# Side-chain replacements in a minibinder for a PadR regulator

The target was a PadR family transcriptional regulator from Staphylococcaceae.

Target sequence: MKSQMLKGILEGCILKLIDRETLYGYDIIIRLQEFNLGMVSEGSIYPLLLKLQKSGYITGRRVKSSEGPMRKYYKITEAGTAYLKEFQMHWEQLDIAVNDIFGEGKDEAARKRI

Starting binder sequence: MSYESFIKIMEEFVEALKEELTDDFDKEVFEEAEKLLELLKKNKELAKRYAGYGMDDVVDEIEEEVEKKR

The two are predicted to dock like this:
Amino acid sequence: MKSQMLKGILEGCILKLIDRETLYGYDIIIRLQEFNLGMVSEGSIYPLLLKLQKSGYITGRRVKSSEGPMRKYYKITEAGTAYLKEFQMHWEQLDIAVNDIFGEGKDEAARKRI
Amino acid sequence: MSYESFIKIMEEFVEALKEELTDDFDKEVFEEAEKLLELLKKNKELAKRYAGYGMDDVVDEIEEEVEKKR
Repeated sequence: MKSQMLKGILEGCILKLIDRETLYGYDIIIRLQEFNLGMVSEGSIYPLLLKLQKSGYITGRRVKSSEGPMRKYYKITEAGTAYLKEFQMHWEQLDIAVNDIFGEGKDEAARKRI
Repeated sequence: MSYESFIKIMEEFVEALKEELTDDFDKEVFEEAEKLLELLKKNKELAKRYAGYGMDDVVDEIEEEVEKKR
């Protein structure tokens, strides 16, 4: 249950990271950790990338390296961009709803202070 | 990448695949990844070679093997 909930959120987060910059698989792991999503195991991102690729939201391209193995970087597609916009909208709606439920007393406390 | 770190990452990958078996393709990828992991655990030199390629290459090879069978 928890990992499936997080997986849906991580797909949107990964897609956003790929939209912002060209990233290799390992770089995505580093970026997630920098945003305090360190509960994500290094091996667990690859099924998410496979799912995004199967859905047509990203493409993987391999780039030759002069001194090492070829590296695969990911680019967002038009379908991925559309999905990302929907994800951001739904996340914003969810965030508001959750904060309203859990923060009802917090909102009242803030209003009373003023 | 070290042998131990690579095997740990492969185990994480296989475990994560197992949690998301939504269709026949996902199941085939999981089964192929499991087979590869078992082979890598039995052959340290092969595992070191795969560790040098990196997870993106390993995942691509697994997908290619699944596509060949379809």

Every structure and outcome described here was computed, and none was measured.

## Step 1: F25E/E63Y

F25E/E63Y underperformed the starting design, the first template, in silico. Binder F25 in helix 2 had grazed target K54, whereas glutamate held no steady contact. In helix 4, Y63 lay against target L50 as E63 had, but binder F13 lost touch with that leucine. The new ring may have disturbed the packing there.

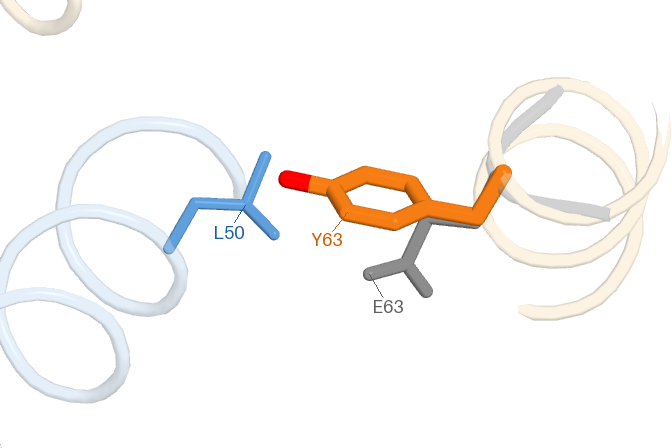
E63Y beside target L50, with the old binder laid onto the new pose; old side chains are gray, new ones orange and target residues blue. Dashes in these pictures mark polar contacts in a single prediction; the text goes by what most predictions agree on, which may be fewer bonds.

## Step 2: E12M/D56Y

E12M/D56Y was a far poorer predicted binder than the template, and had no reliable pose. Binder E12 in helix 1 had hydrogen-bonded to the backbone of target E42 and G43, while D56 in helix 4 bonded to target Y74 and the G25 backbone. Methionine is a weak hydrogen-bond partner and tyrosine is much bulkier than aspartate, so either could have been responsible.

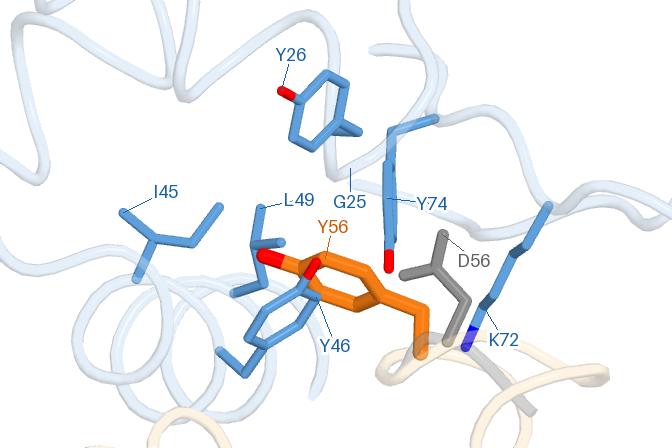
D56Y near target G25, Y46, K72 and Y74, laid onto the template's pose.

## Step 3: E12V/F13L

Predicted affinity decreased sharply with E12V/F13L, and the binder could not be placed confidently. The ring of binder F13 had covered target G43, Y46, P47 and L50. Leucine offers a smaller surface, and a valine side chain cannot make the hydrogen bonds of E12, so helix 1 probably lost its footing.

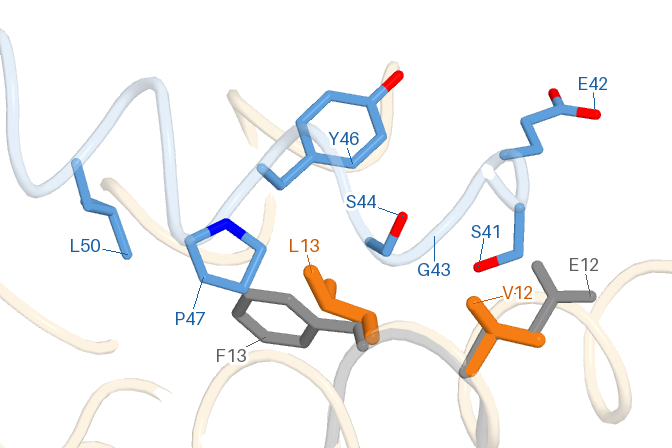
E12V/F13L near target S41, E42, G43, Y46 and P47, laid onto the template's pose.

## Step 4: E20S/D56N

E20S/D56N was far inferior by the score, again without a dependable pose. Serine removed the carboxylate through which binder E20, in helix 1, had paired with target K7. Asparagine kept the size of D56 but dropped its charge beside target K72. Both replacements plausibly weakened attraction to basic parts of the target.

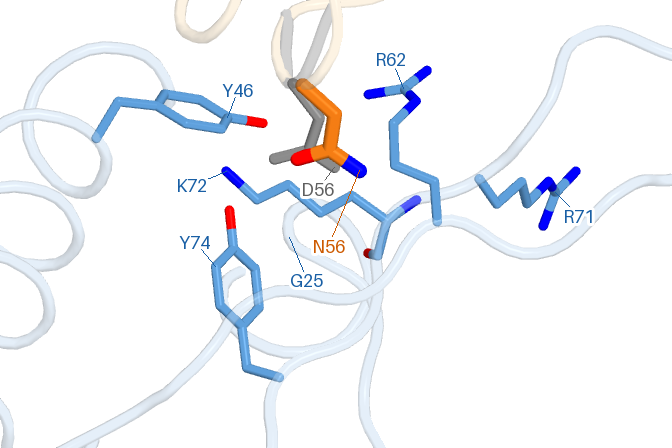
D56N near target G25, K72 and Y74, laid onto the template's pose.

## Step 5: E20Y/D57E

E20Y/D57E was a better predicted binder and became the template. Binder Y20 exchanged the salt bridge to target K7 for packing against K7, P47, L48 and K51. An aromatic ring suits such a patch, since lysine stems add to the hydrocarbon surface of proline and leucine.

In helix 4, E57 rested on target M70, whereas D57 had paired with R62. Binder D56 also traded its bond to target G25 for bonds to Y46 and the K72 backbone. The broader packing of Y20 was a likely contributor, though neither replacement was tested alone.

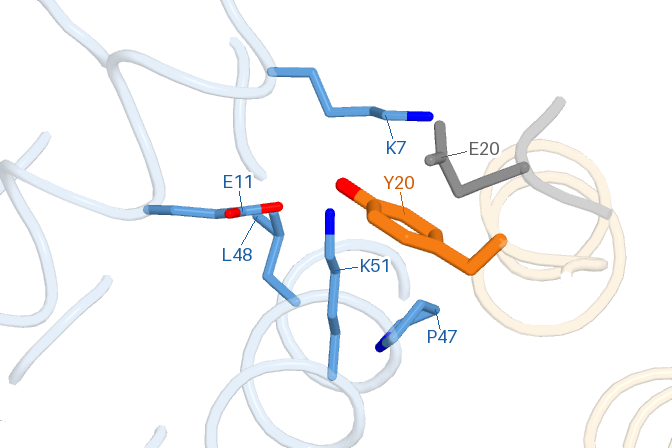
E20Y among target K7, P47, L48 and K51.

## Step 6: I9V/L21A

Predicted affinity increased with I9V/L21A, and this variant, carrying E20Y/D57E forward, became the template. Binder V9 in helix 1 touched target E42 as isoleucine had, and loop position 21 had no steady contact before or after. Binder E12 regained hydrogen bonds to the backbone of target E42 and G43, while Y20 left target K51. Smaller side chains may have let helix 1 settle differently, but their own contacts did not explain the gain.

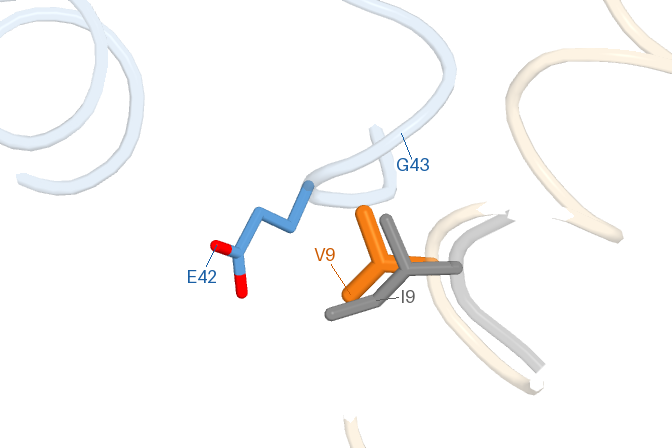
I9V beside target E42 and G43.

## Step 7: G52R/E57A

G52R/E57A underperformed the template by a wide margin in silico. Binder G52 in helix 3 had brushed target P69; arginine found no lasting partner, although neighboring Y53 reached target G68 and P69. A57 gave up the contact with target M70, and binder E12 lost its backbone bonds. Added bulk at 52 or lost packing at 57 may have unsettled the fit.

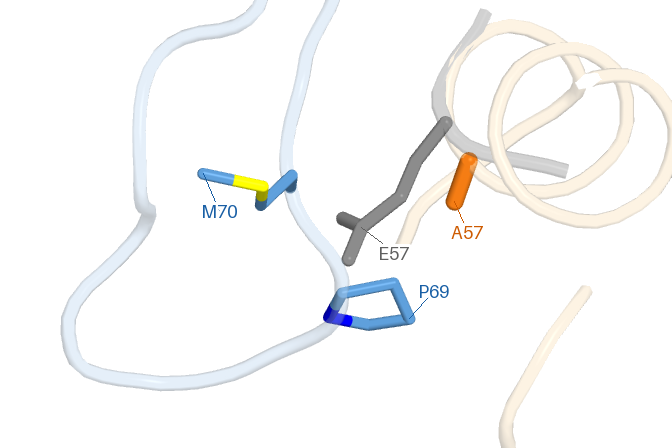
E57A near target P69 and M70, with the old binder laid onto the new pose.

## Step 8: E63Q/E64F

E63Q/E64F was about level with the template by the score and was not kept. Binder Q63 still leaned on target L50, a contact that needs no charge. Further along helix 4, F64 gave up the salt bridge from E64 to target R62, which therefore appeared dispensable here.

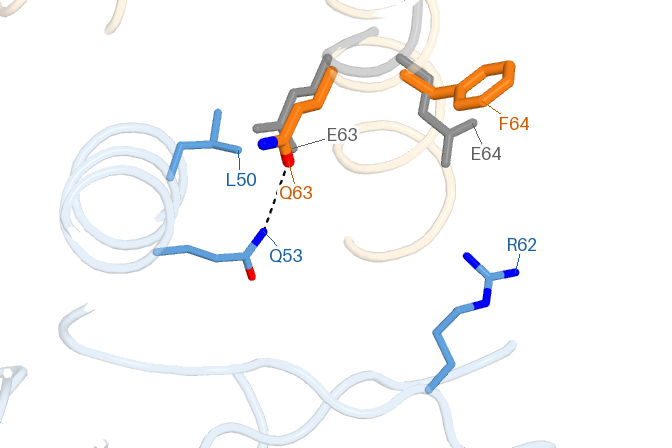
E63Q/E64F near target L50, Q53 and R62.

## Step 9: F13V/M55L

A much poorer predicted binder resulted from F13V/M55L. Of the target patch under binder F13, valine retained only Y46. In helix 4, L55 kept methionine's contact with target Y46 and added E42, but the whole pose moved. As in step 3, shrinking residue 13 accompanied a large loss, suggesting that its ring helped seat the binder.

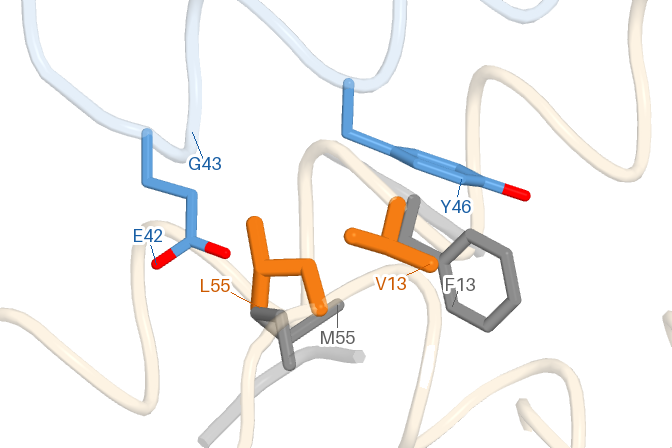
F13V/M55L near target E42, G43 and Y46, with the old binder laid onto the new pose.

## Step 10: V59H/D60Q

With V59H/D60Q, predicted affinity decreased steeply and no credible pose emerged. In helix 4, binder V59 had nestled against target Y46 and L50, and D60 had formed salt bridges with target R62 and K72. Histidine was probably too large or polar for the first site, and neutral glutamine could not supply ion pairs at the second.

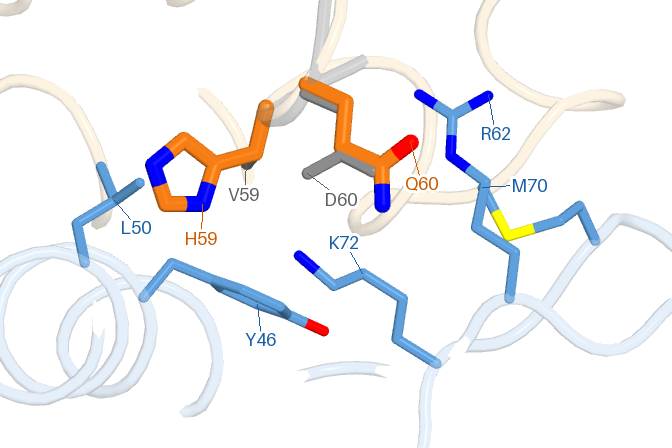
V59H/D60Q near target Y46, L50, R62 and K72, laid onto the template's pose.

## Step 11: D56E/D60A

By the score, D56E/D60A was greatly inferior to the template. Binder D56 had fitted against target M70, R71 and K72, bonding to the K72 backbone; the longer glutamate went to target G25 and Y46 instead. A60 only skimmed target R62 and M70, with no salt bridges. Helix 4 thus lost much of its modelled hold on the target's strands.

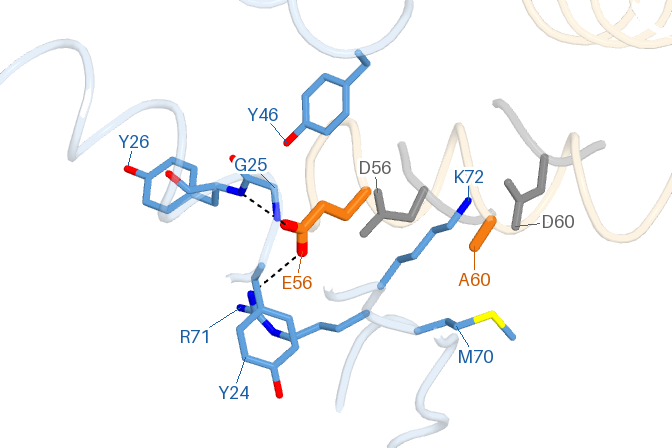
D56E/D60A near target G25, Y46, M70, R71 and K72.

## Step 12: E12L/D60E

E12L/D60E underperformed badly in silico, leaving the pose uncertain. Leucine could not reproduce the bonds from binder E12 to the backbone of target E42 and G43. E60 preserved the charge facing target R62 and K72 but lengthened its reach. The hydrophobic residue at 12 echoed steps 2 and 3, though a cost from E60 remained possible.

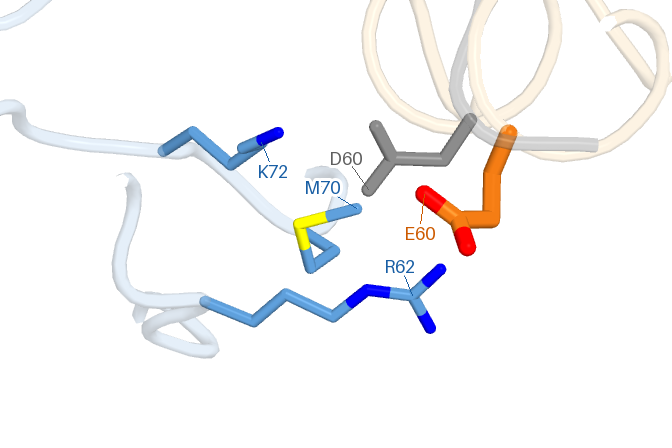
D60E near target R62, M70 and K72, laid onto the template's pose.

## Step 13: Y20E/F25L

Y20E/F25L was a markedly poorer predicted binder. Binder E20 recovered its salt bridge to target K7 but abandoned P47 and L48, and L25 lost the contact that F25 made with target K54. Together with step 5, this suggested that aromatic packing at 20 was worth more than the ion pair, although F25L may have shared in the loss.

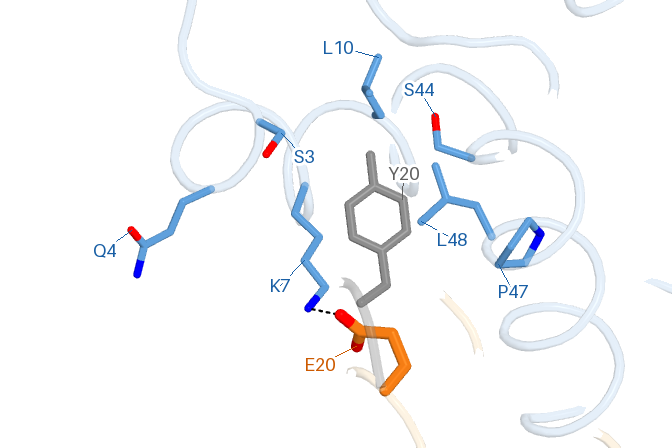
Y20E near target K7, P47 and L48.

## Step 14: E57I/E63V

Predicted affinity was essentially unchanged by E57I/E63V, and the template stayed. Binder I57 lay against target M70 and R62, and V63 maintained the contact with target L50. Binder D56 swapped its bond to the target K72 backbone for one to Y74. Positions 57 and 63 seemed to need packing surface more than negative charge.

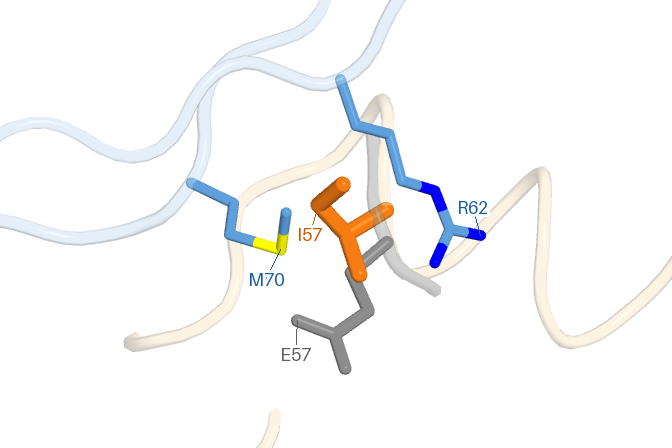
E57I beside target R62 and M70.

## Step 15: M1Y/E64W

The M1Y/E64W variant was far inferior by the score. At the binder's N-terminus, tyrosine hydrogen-bonded to target E42, which methionine had only grazed. W64 lost the salt bridge to target R62, but so had F64 without penalty in step 8. Binder D56 and E57 both left target M70, hinting that one of the bulky rings disturbed the fit elsewhere.

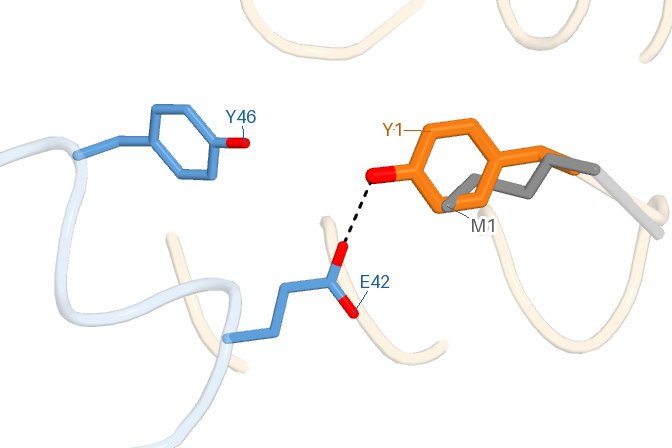
M1Y near target E42 and Y46.

## Step 16: V29S/D56E

Against the template, V29S/D56E underperformed in silico. Binder position 29 in helix 2 made only glancing contact with target L50 as either residue. E56 bonded to target Y46 and still touched K72, but lost M70, R71 and the K72 backbone bond. The shorter aspartate apparently fitted better, and the larger drop in step 11 suggested a further cost from D60A.

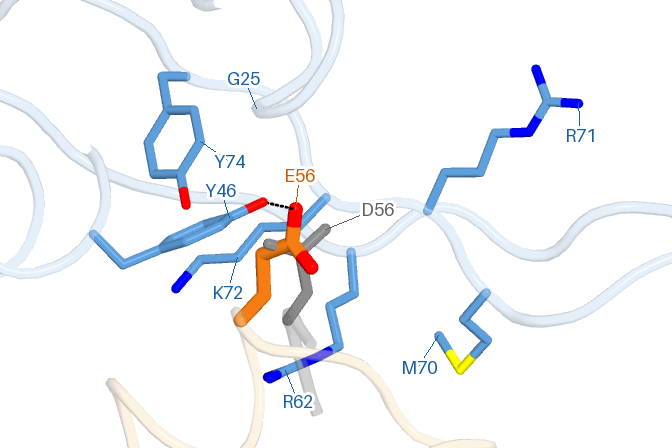
D56E near target Y46, M70, R71 and K72.

## Step 17: D26A/V59M

Predicted affinity decreased greatly with D26A/V59M. Alanine removed the salt bridge between binder D26, in helix 2, and target K51, and binder T22 lost its hydrogen bond to the same lysine. M59 still touched target Y46 and L50, though its length may have displaced helix 4, since binder D56 left target M70.

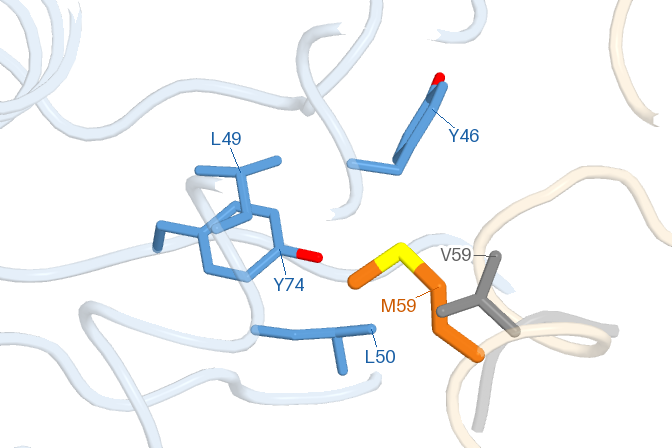
V59M near target Y46, L49, L50 and Y74.

## Step 18: E12Q/Y53R

E12Q/Y53R matched the template closely in silico and was not adopted. Binder Q12 still sat against target S41 and G43 and bonded to the G43 backbone, though no longer to E42. In helix 3, R53 skimmed target P69 and M70 as tyrosine had. Position 12 therefore appeared to need hydrogen bonding rather than charge.

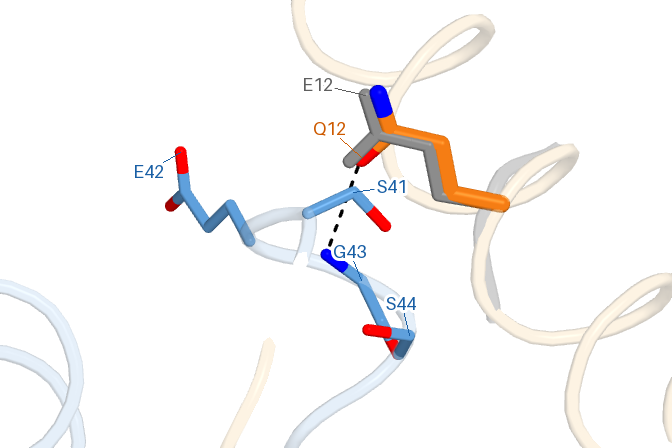
E12Q beside target S41, E42, G43 and S44.

## Step 19: A16E/E57R

A16E/E57R proved a far poorer predicted binder. In helix 1, E16 kept alanine's contacts with target S44 and P47 and added a salt bridge to K7, but binder E12 lost its backbone bonds. R57 hardly reached target M70. Crowding at 16, or positive charge near target R62, may have outweighed the new ion pair.

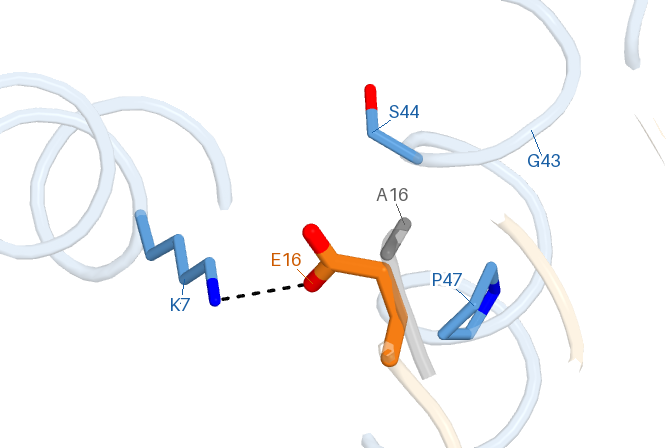
A16E near target K7, G43, S44 and P47.

## The final design and what the target wants

The best design was the step 6 template, I9V/E20Y/L21A/D57E. It was a far better predicted binder than the starting design, with a confidently modelled interface.

Final binder sequence: MSYESFIKVMEEFVEALKEYATDDFDKEVFEEAEKLLELLKKNKELAKRYAGYGMDEVVDEIEEEVEKKR

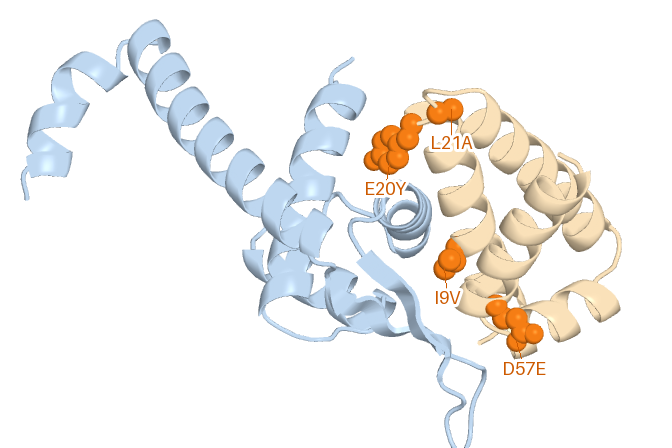
The final complex, with the target pale blue, the binder pale orange and side chains that differ from the start as orange spheres.

Because replacements came in pairs, preferences at single positions remained inferences. On binder helix 1, the predictions favored aromatic rings at 13 and 20 over the target surface around Y46, P47, L48 and L50, with a small residue at 16. Position 12 suited glutamate or glutamine, able to bond to the target backbone near G43. Binder D26 supplied a negative charge for target K51.

On helix 4, the predictions favored short aspartates at 56 and 60 facing target K72 and R62, and a compact valine at 59 against Y46 and L50. Positions 57 and 63 tolerated acidic or branched hydrophobic side chains that kept their packing. The predictions argued against hydrophobic residues at 12, smaller ones at 13, larger ones at 16, 56 or 59, and loss of negative charge at 26, 56 or 60.